Reading a helical site on PhoU with an antibody, one mutation at a time

The most distinctive residue of this site is an aspartate on a helix of the target, a single negative charge that the antibody's heavy chain meets with an arginine. The target is the phosphate transport system regulatory protein PhoU from Sphingomonas, possibly just one domain of it. PhoU helps bacteria regulate phosphate uptake. The binder is an antibody Fv, a heavy-chain and a light-chain variable domain, with residues numbered sequentially along each chain.

Target: MTDDPLLLRLGQELDYARRMLDAMGDDLCSDPAVVMRHETALQTVDIAGQMLGHIATVIRSSRREEAVELIGMGDLKARLTRRSLG
Starting design: VH: QVQLQESGPGLVAPSQSLSITCTVSGFLLSTSTINWVRQPPGKGLEWLGMIDYEGDESYNSALKSRLSISKDNSKSQVFLKMNSLHTDDTARYYCARFRHNSLNYWGQGTTVTVSS VL: DIVLTQSPASLSASVGETVTITCRASGNILDAIAWYQQKQGKSPQLLVYYATLLEDGVPSRFSGSGSGTQYSLKINSLQPDDFGSYYCQHYYDKSATFGGGTKLEIK

Backbone model:
Amino acid sequence: MTDDPLLLRLGQELDYARRMLDAMGDDLCSDPAVVMRHETALQTVDIAGQMLGHIATVIRSSRREEAVELIGMGDLKARLTRRSLG
Amino acid sequence: QVQLQESGPGLVAPSQSLSITCTVSGFLLSTSTINWVRQPPGKGLEWLGMIDYEGDESYNSALKSRLSISKDNSKSQVFLKMNSLHTDDTARYYCARFRHNSLNYWGQGTTVTVSS
Amino acid sequence: DIVLTQSPASLSASVGETVTITCRASGNILDAIAWYQQKQGKSPQLLVYYATLLEDGVPSRFSGSGSGTQYSLKINSLQPDDFGSYYCQHYYDKSATFGGGTKLEIK
Repeated sequence: MTDDPLLLRLGQELDYARRMLDAMGDDLCSDPAVVMRHETALQTVDIAGQMLGHIATVIRSSRREEAVELIGMGDLKARLTRRSLG
Repeated sequence: QVQLQESGPGLVAPSQSLSITCTVSGFLLSTSTINWVRQPPGKGLEWLGMIDYEGDESYNSALKSRLSISKDNSKSQVFLKMNSLHTDDTARYYCARFRHNSLNYWGQGTTVTVSS
Repeated sequence: DIVLTQSPASLSASVGETVTITCRASGNILDAIAWYQQKQGKSPQLLVYYATLLEDGVPSRFSGSGSGTQYSLKINSLQPDDFGSYYCQHYYDKSATFGGGTKLEIK
């Protein structure tokens, strides 16, 4: 992990936000009627939470560019490695 | 509540195929990555493979020729198939949800015995 | 391919003792390591992810540490409920590997 205290705290806040979204998603997905009516919104919440967690991990890393290569979310990994915009 | 449940055949003969279904609830399969892990009796955990939320598959290189993983998002189900079974494939088979470079929810597992 | 070498394979300890389990990677894994506890007859449970972060609900007497190729799980003040097996795990892109496990038995 990095030894920069601000980057560590930023990573912690991102992970806290991720935990809030995970908890909300878990609660709402326990109701089949909510899932049926709001599936796309729940998908967005779930993906956003996962993105926050991976970003938090990269921010806390001492070797951030290499840490990006460990990300399993293909779209996020591609955006963070930015070899092309087109 | 996040839940994963494995369902399999219990007993299978050698040379046959194994099919296990992982049914998930309390989260969206369409945004999730699911891993398969097995544990032979009295032994450690062995990673088998995964299917990610985009439908990409990856497998343990030693077992890749015998494995396939697929899913049906509309049924909230992930499927593991293993061909050409032998007695060393006797194990408890788990599905688990992947988050943040870890497996944060596991099913209870299903035991598969390969015996003639 | 990364290989995880976990040690010891088995360990006997008394309630109240502190134990450390080690996981060595064949290459730099950049803190991408998780630790699991498996009690007899049950599914594995996540304890620690990204080398040092505790999963929600895990007692603070569990801690993870390390960097590069050397990582450890420490259990302070062992409780009766802590006996079972422990596994380290590395996730690499779309692939994962487990350590061989450590069986922690009551002395």

That aspartate is D46. In the starting model, heavy-chain R99 forms a salt bridge with it and heavy-chain T31 hydrogen-bonds to it. Nearby, heavy-chain L28 lies against the target's C29, L42 and Q43. The light chain covers another part of the site, around the target's T57, R63, E66 and L70, and reaches M1 at the edge. All structures and all changes in binding here are computed, not measured, so whether any of these designs really binds is unknown. Each step tries a mutation on the template, the best design so far, and a mutation is carried forward only if it is predicted to improve on that template.

Light-chain Y91 sits in CDR-L3. What happens when the mutation Y91S replaces its large aromatic ring with a small polar side chain?

Prediction: Y91S is favored by the calculation, and it joins the template. The tyrosine makes only slight contact with the target's L70, and the serine makes no steady contact at all. The nearby light-chain D93 also loses its salt bridge with the target's K77. The contacts therefore don't explain the gain.

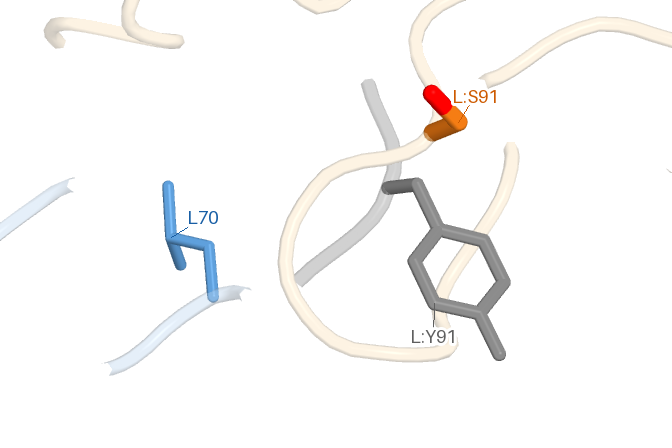
Light-chain Y91S, with the target's L70; the old side chain is gray, the new one orange and the target's residue blue. Each close-up shows one of several predicted models, with close polar atoms joined by dashes; the discussion ignores those that don't recur across predictions.

Heavy-chain F27, in CDR-H1, lies at the margin of the site near the target's C29. Would a larger aromatic, F27W, serve better?

Prediction: F27W is inferior by the score, and the template stays as it was. Yet the tryptophan gains contacts: it packs against the target's G25, D26, C29 and D46 and hydrogen-bonds to D46, where the phenylalanine only grazes C29. Heavy-chain R99 picks up a salt bridge with D22 as well. Nothing in these contacts accounts for the loss, a reminder that more contact is not always better.

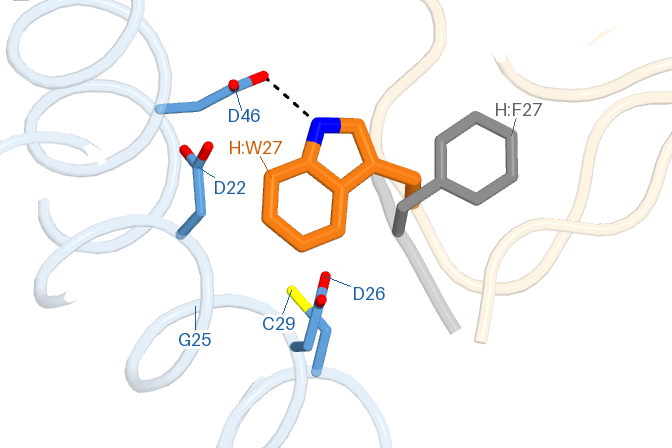
Heavy-chain F27W, with the target's D22, G25, D26, C29 and D46.

Heavy-chain T31, also in CDR-H1, packs on the target's Q43, D46 and I47. Can the mutation T31H, which brings in a bulkier ring, take its place?

Prediction: T31H is strongly damaging, and the template is kept. The threonine hydrogen-bonds to D46, while its own backbone hydrogen-bonds to Q50. With histidine, the model no longer settles on a trustworthy arrangement, so there are no new contacts to compare. Histidine's greater size may be the problem at such a closely contacted position.

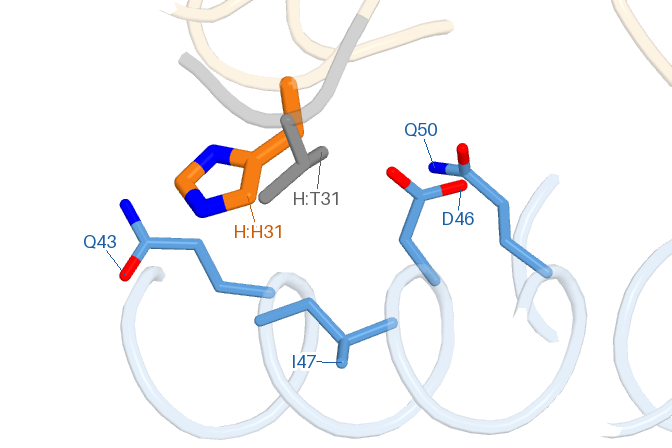
Heavy-chain T31H, with the target's Q43, D46, I47 and Q50.

Heavy-chain Y53, in CDR-H2, rests on the target's I47 and M73. Does its hydroxyl matter, or does Y53F do the same job?

Prediction: Y53F is tolerated, with no real change, so the template stands. Both side chains pack on I47 and M73. The likely reason is that the ring does the work here and the hydroxyl adds little.

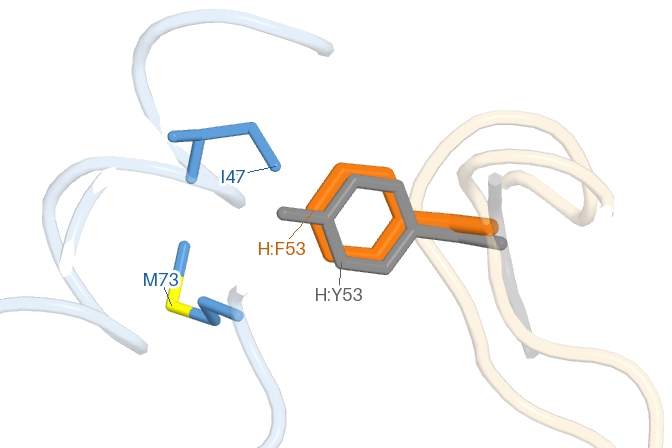
Heavy-chain Y53F, with the target's I47 and M73.

Light-chain Y50, in CDR-L2, packs on the target's M1 and T57. What if Y50L swaps the ring for a smaller, purely nonpolar side chain?

Prediction: the calculation finds Y50L about equal to the template, which is unchanged. The leucine has only light contact with T57 and R60. Elsewhere, heavy-chain V2 now packs on the target's D26, heavy-chain R99 adds a salt bridge with D22, and light-chain Y49 hydrogen-bonds to D15. These gains may offset the thinner contact at position 50.

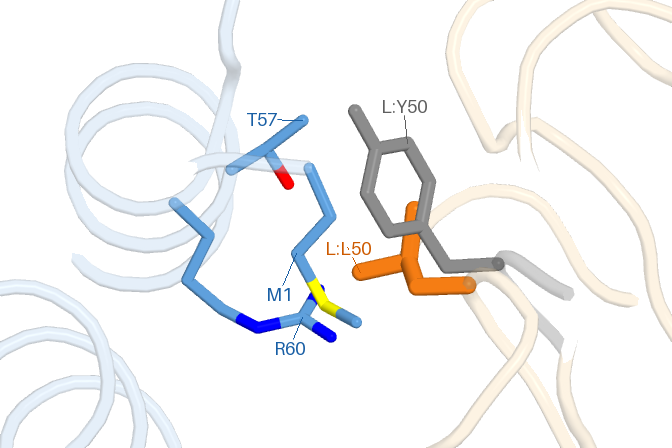
Light-chain Y50L, with the target's M1, T57 and R60.

Light-chain D31, in CDR-L1, sits beside the target's M1. How does the design fare when D31G removes the side chain altogether?

Prediction: D31G is disfavored by the calculation, and the template remains. The aspartate's touch on M1 is slight, and the glycine has no steady contact. Light-chain D93 regains its salt bridge with K77, but heavy-chain H100 loses a hydrogen bond to the target's R18. Losing the acidic side chain may contribute, though so small a contact is weak evidence.

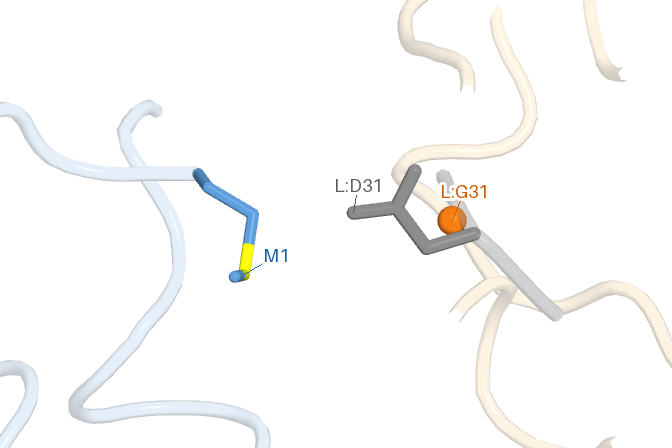
Light-chain D31G, with the target's M1.

Light-chain Y92, in CDR-L3, packs on the target's L70. Is a flexible nonpolar side chain, as in Y92M, an adequate substitute?

Prediction: Y92M is tolerated, neither superior nor inferior by the score, and the template is retained. Methionine meets L70 only lightly. Light-chain D93 gains the salt bridge with K77, while heavy-chain H100 loses hydrogen bonds to the target's R18 and D22. Since methionine is also nonpolar, it may keep enough of the tyrosine's role.

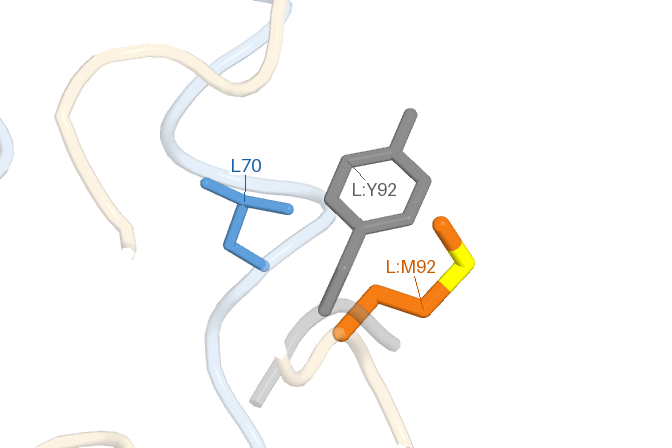
Light-chain Y92M, with the target's L70.

Heavy-chain R99, in CDR-H3, is the arginine that faces D46, and it also packs on the target's Q50. What follows from R99S, which removes the charge?

Prediction: R99S is damaging, so the template keeps its arginine. The serine only brushes the target's D22, and the salt bridge with D46 is gone. New contacts from heavy-chain V2 to D26 and light-chain Y49 to D15 don't make up for it. The simplest inference is that an acidic site rewards a positive charge here.

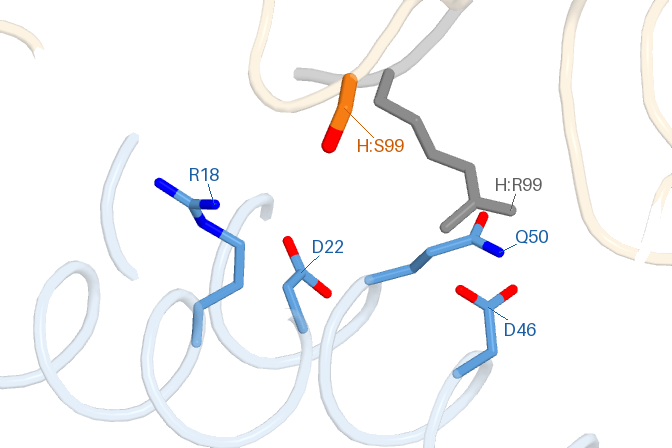
Heavy-chain R99S, with the target's R18, D22, D46 and Q50.

Heavy-chain G26, in CDR-H1, lightly touches the target's D26 and C29. Does adding one methyl group, with G26A, change anything?

Prediction: G26A makes no real difference by the score, and the template is unaltered. The alanine still lightly touches C29, though not D26, and light-chain Y49 loses a hydrogen bond to the target's R19. The residue sits at the fringe of the contact, so a small change there may simply matter little.

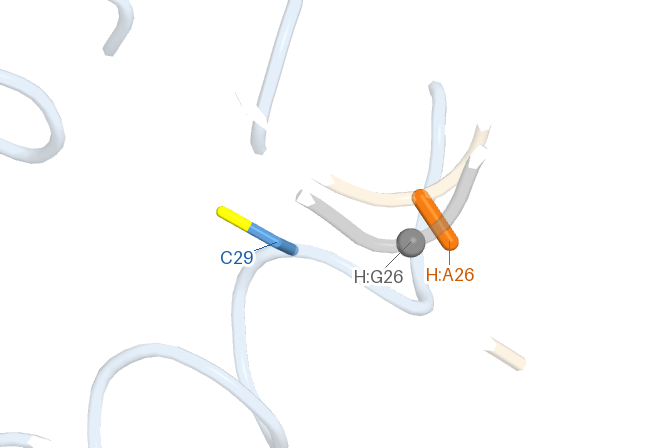
Heavy-chain G26A, with the target's C29.

Light-chain A32, in CDR-L1, has no steady contact with the target. What does A32Y do by placing a large aromatic side chain there?

Prediction: A32Y is advantageous, and it is added to the template alongside Y91S. The new tyrosine packs on the target's T57 and L70, and light-chain Y92 gains a hydrogen bond to E66. Light-chain L30 gives up its contact with L70. The added aromatic surface against L70 is a plausible source of the gain.

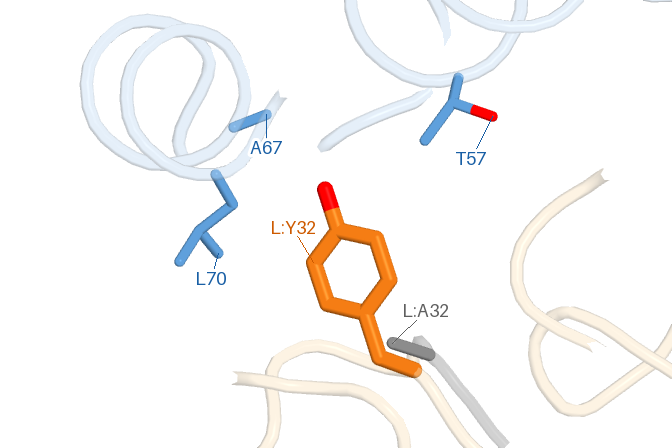
Light-chain A32Y, with the target's T57, A67 and L70.

Heavy-chain L28, in CDR-H1, packs on the target's C29, L42 and Q43. Can L28P, another nonpolar residue but a rigid one, replace it?

Prediction: L28P is far inferior by the score, and the template holds. The proline packs on Q43 and D46 but leaves C29 and L42. Several contacts appear elsewhere, including a salt bridge from heavy-chain R99 to D22, without rescuing the design. Proline restricts the backbone, which may disturb this loop as well as uncover the nonpolar patch.

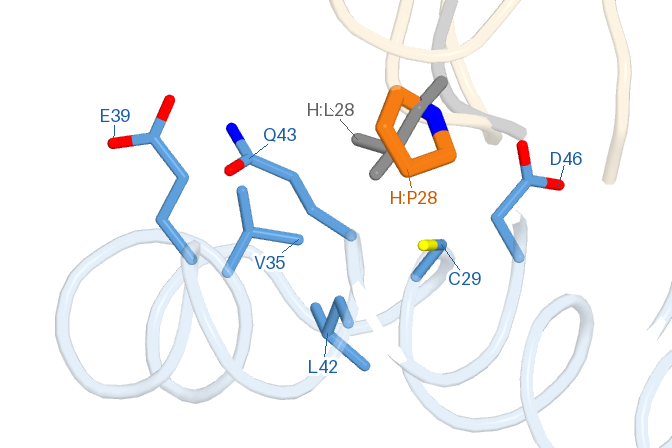
Heavy-chain L28P, with the target's C29, V35, E39, L42, Q43 and D46.

Light-chain L30, in CDR-L1, now packs on the target's R63 and E66. Would a bigger, aromatic side chain, L30Y, improve on it?

Prediction: L30Y is heavily disfavored by the calculation, and the template is kept. Both side chains pack on the same two residues, R63 and E66, so the listed contacts don't explain so large a loss.

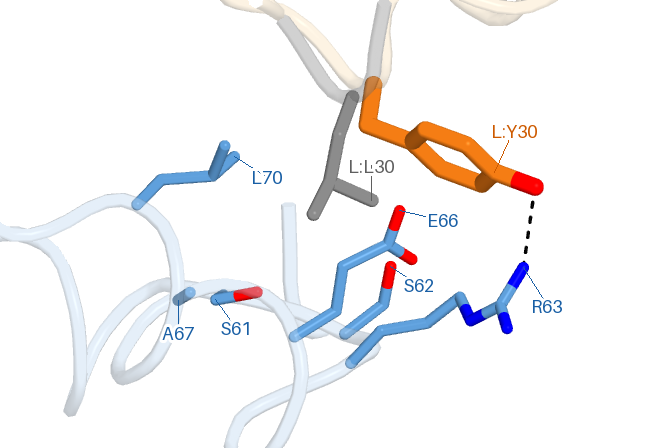
Light-chain L30Y, with the target's S61, S62, R63, E66, A67 and L70.

Light-chain Y50 returns, still packed on the target's M1 and T57. What if Y50S makes it small and polar?

Prediction: Y50S is tolerated, level with the template, which does not change. Like the leucine tried earlier, the serine only lightly touches T57 and R60. Heavy-chain R97 and R99 gain salt bridges with the target's D26 and D22. As two such different residues both pass, the tyrosine's packing here seems dispensable.

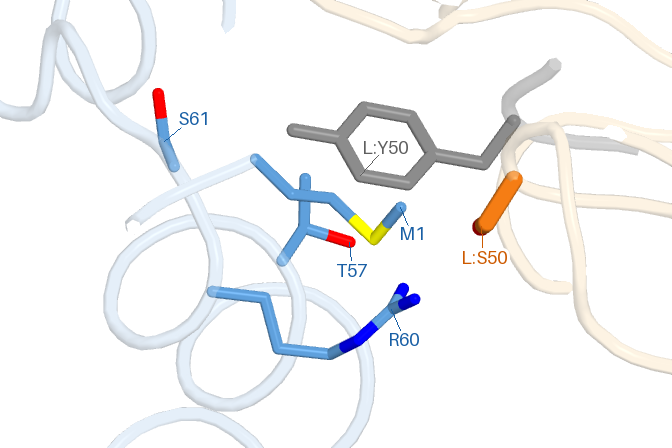
Light-chain Y50S, with the target's M1, T57, R60 and S61.

Light-chain L30 also comes up again. What is the effect of L30V, a slightly smaller nonpolar side chain?

Prediction: L30V is superior by the score, and it enters the template. The valine packs on the target's R63, A67 and L70, where the leucine packs on R63 and E66. Heavy-chain Y53 gains a hydrogen bond to D75, while light-chain Y92 loses its bond to E66 and heavy-chain H100 loses the one to R18. A compact nonpolar side chain may suit the nonpolar A67 and L70 better.

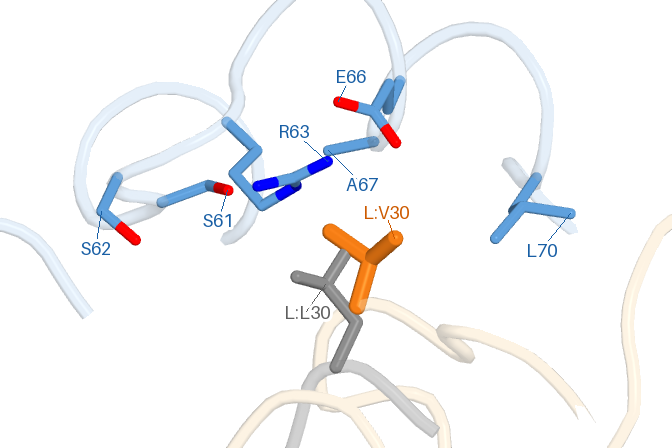
Light-chain L30V, with the target's S61, S62, R63, E66, A67 and L70.

Heavy-chain G26 gets a second look. How does the largest side chain of all, in G26W, behave there?

Prediction: G26W is tolerated, with no clear change, and the template stays. The glycine barely reaches the target's C29, while the tryptophan packs on the target's S30. Light-chain D93 gains its salt bridge with K77, and heavy-chain Y53 loses its hydrogen bond to D75. These shifts may roughly cancel.

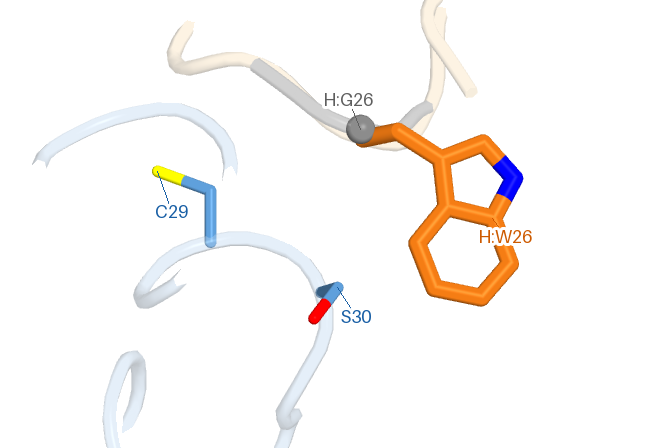
Heavy-chain G26W, with the target's C29 and S30.

The best design overall is therefore the starting antibody with three light-chain mutations, Y91S, A32Y and L30V. It is predicted to be far superior to the start.

Final design: VH: QVQLQESGPGLVAPSQSLSITCTVSGFLLSTSTINWVRQPPGKGLEWLGMIDYEGDESYNSALKSRLSISKDNSKSQVFLKMNSLHTDDTARYYCARFRHNSLNYWGQGTTVTVSS VL: DIVLTQSPASLSASVGETVTITCRASGNIVDYIAWYQQKQGKSPQLLVYYATLLEDGVPSRFSGSGSGTQYSLKINSLQPDDFGSYYCQHSYDKSATFGGGTKLEIK

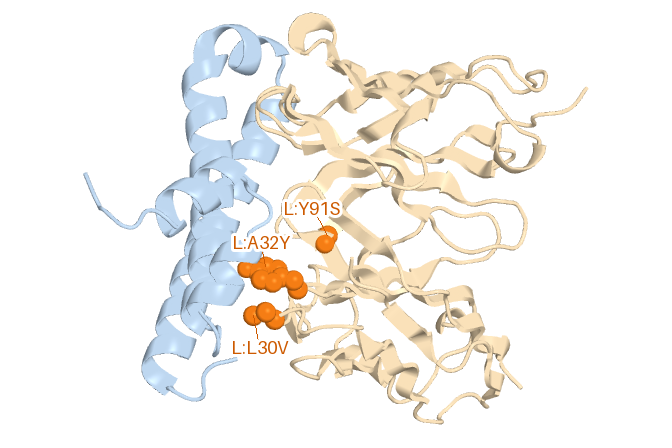
The whole final complex, with the target pale blue, the binder pale orange and the side chains that differ from the start shown as orange spheres.

What does this target want from a binder? On the heavy chain, the predictions favor a positive charge at position 99 to face D46, and leucine rather than proline at 28 to cover C29 and L42. They favor threonine over histidine at 31, and phenylalanine over tryptophan at 27. Position 53 wants an aromatic ring, with or without the hydroxyl, and position 26 accepts small and large residues alike.

On the light chain, they favor an aromatic at 32 against T57, A67 and L70, beside a compact nonpolar residue at 30, where valine beats leucine and tyrosine does badly. Aspartate is preferred to glycine at 31, and serine to tyrosine at 91, though the contacts explain neither firmly. Positions 50 and 92 are forgiving.

What to avoid, then, is removing the charge that meets D46, putting a rigid proline in CDR-H1, or adding bulk merely to gain contacts. One question stays open: heavy-chain E54 lies close to the target's D75, like charge near like charge, and no step tests a replacement.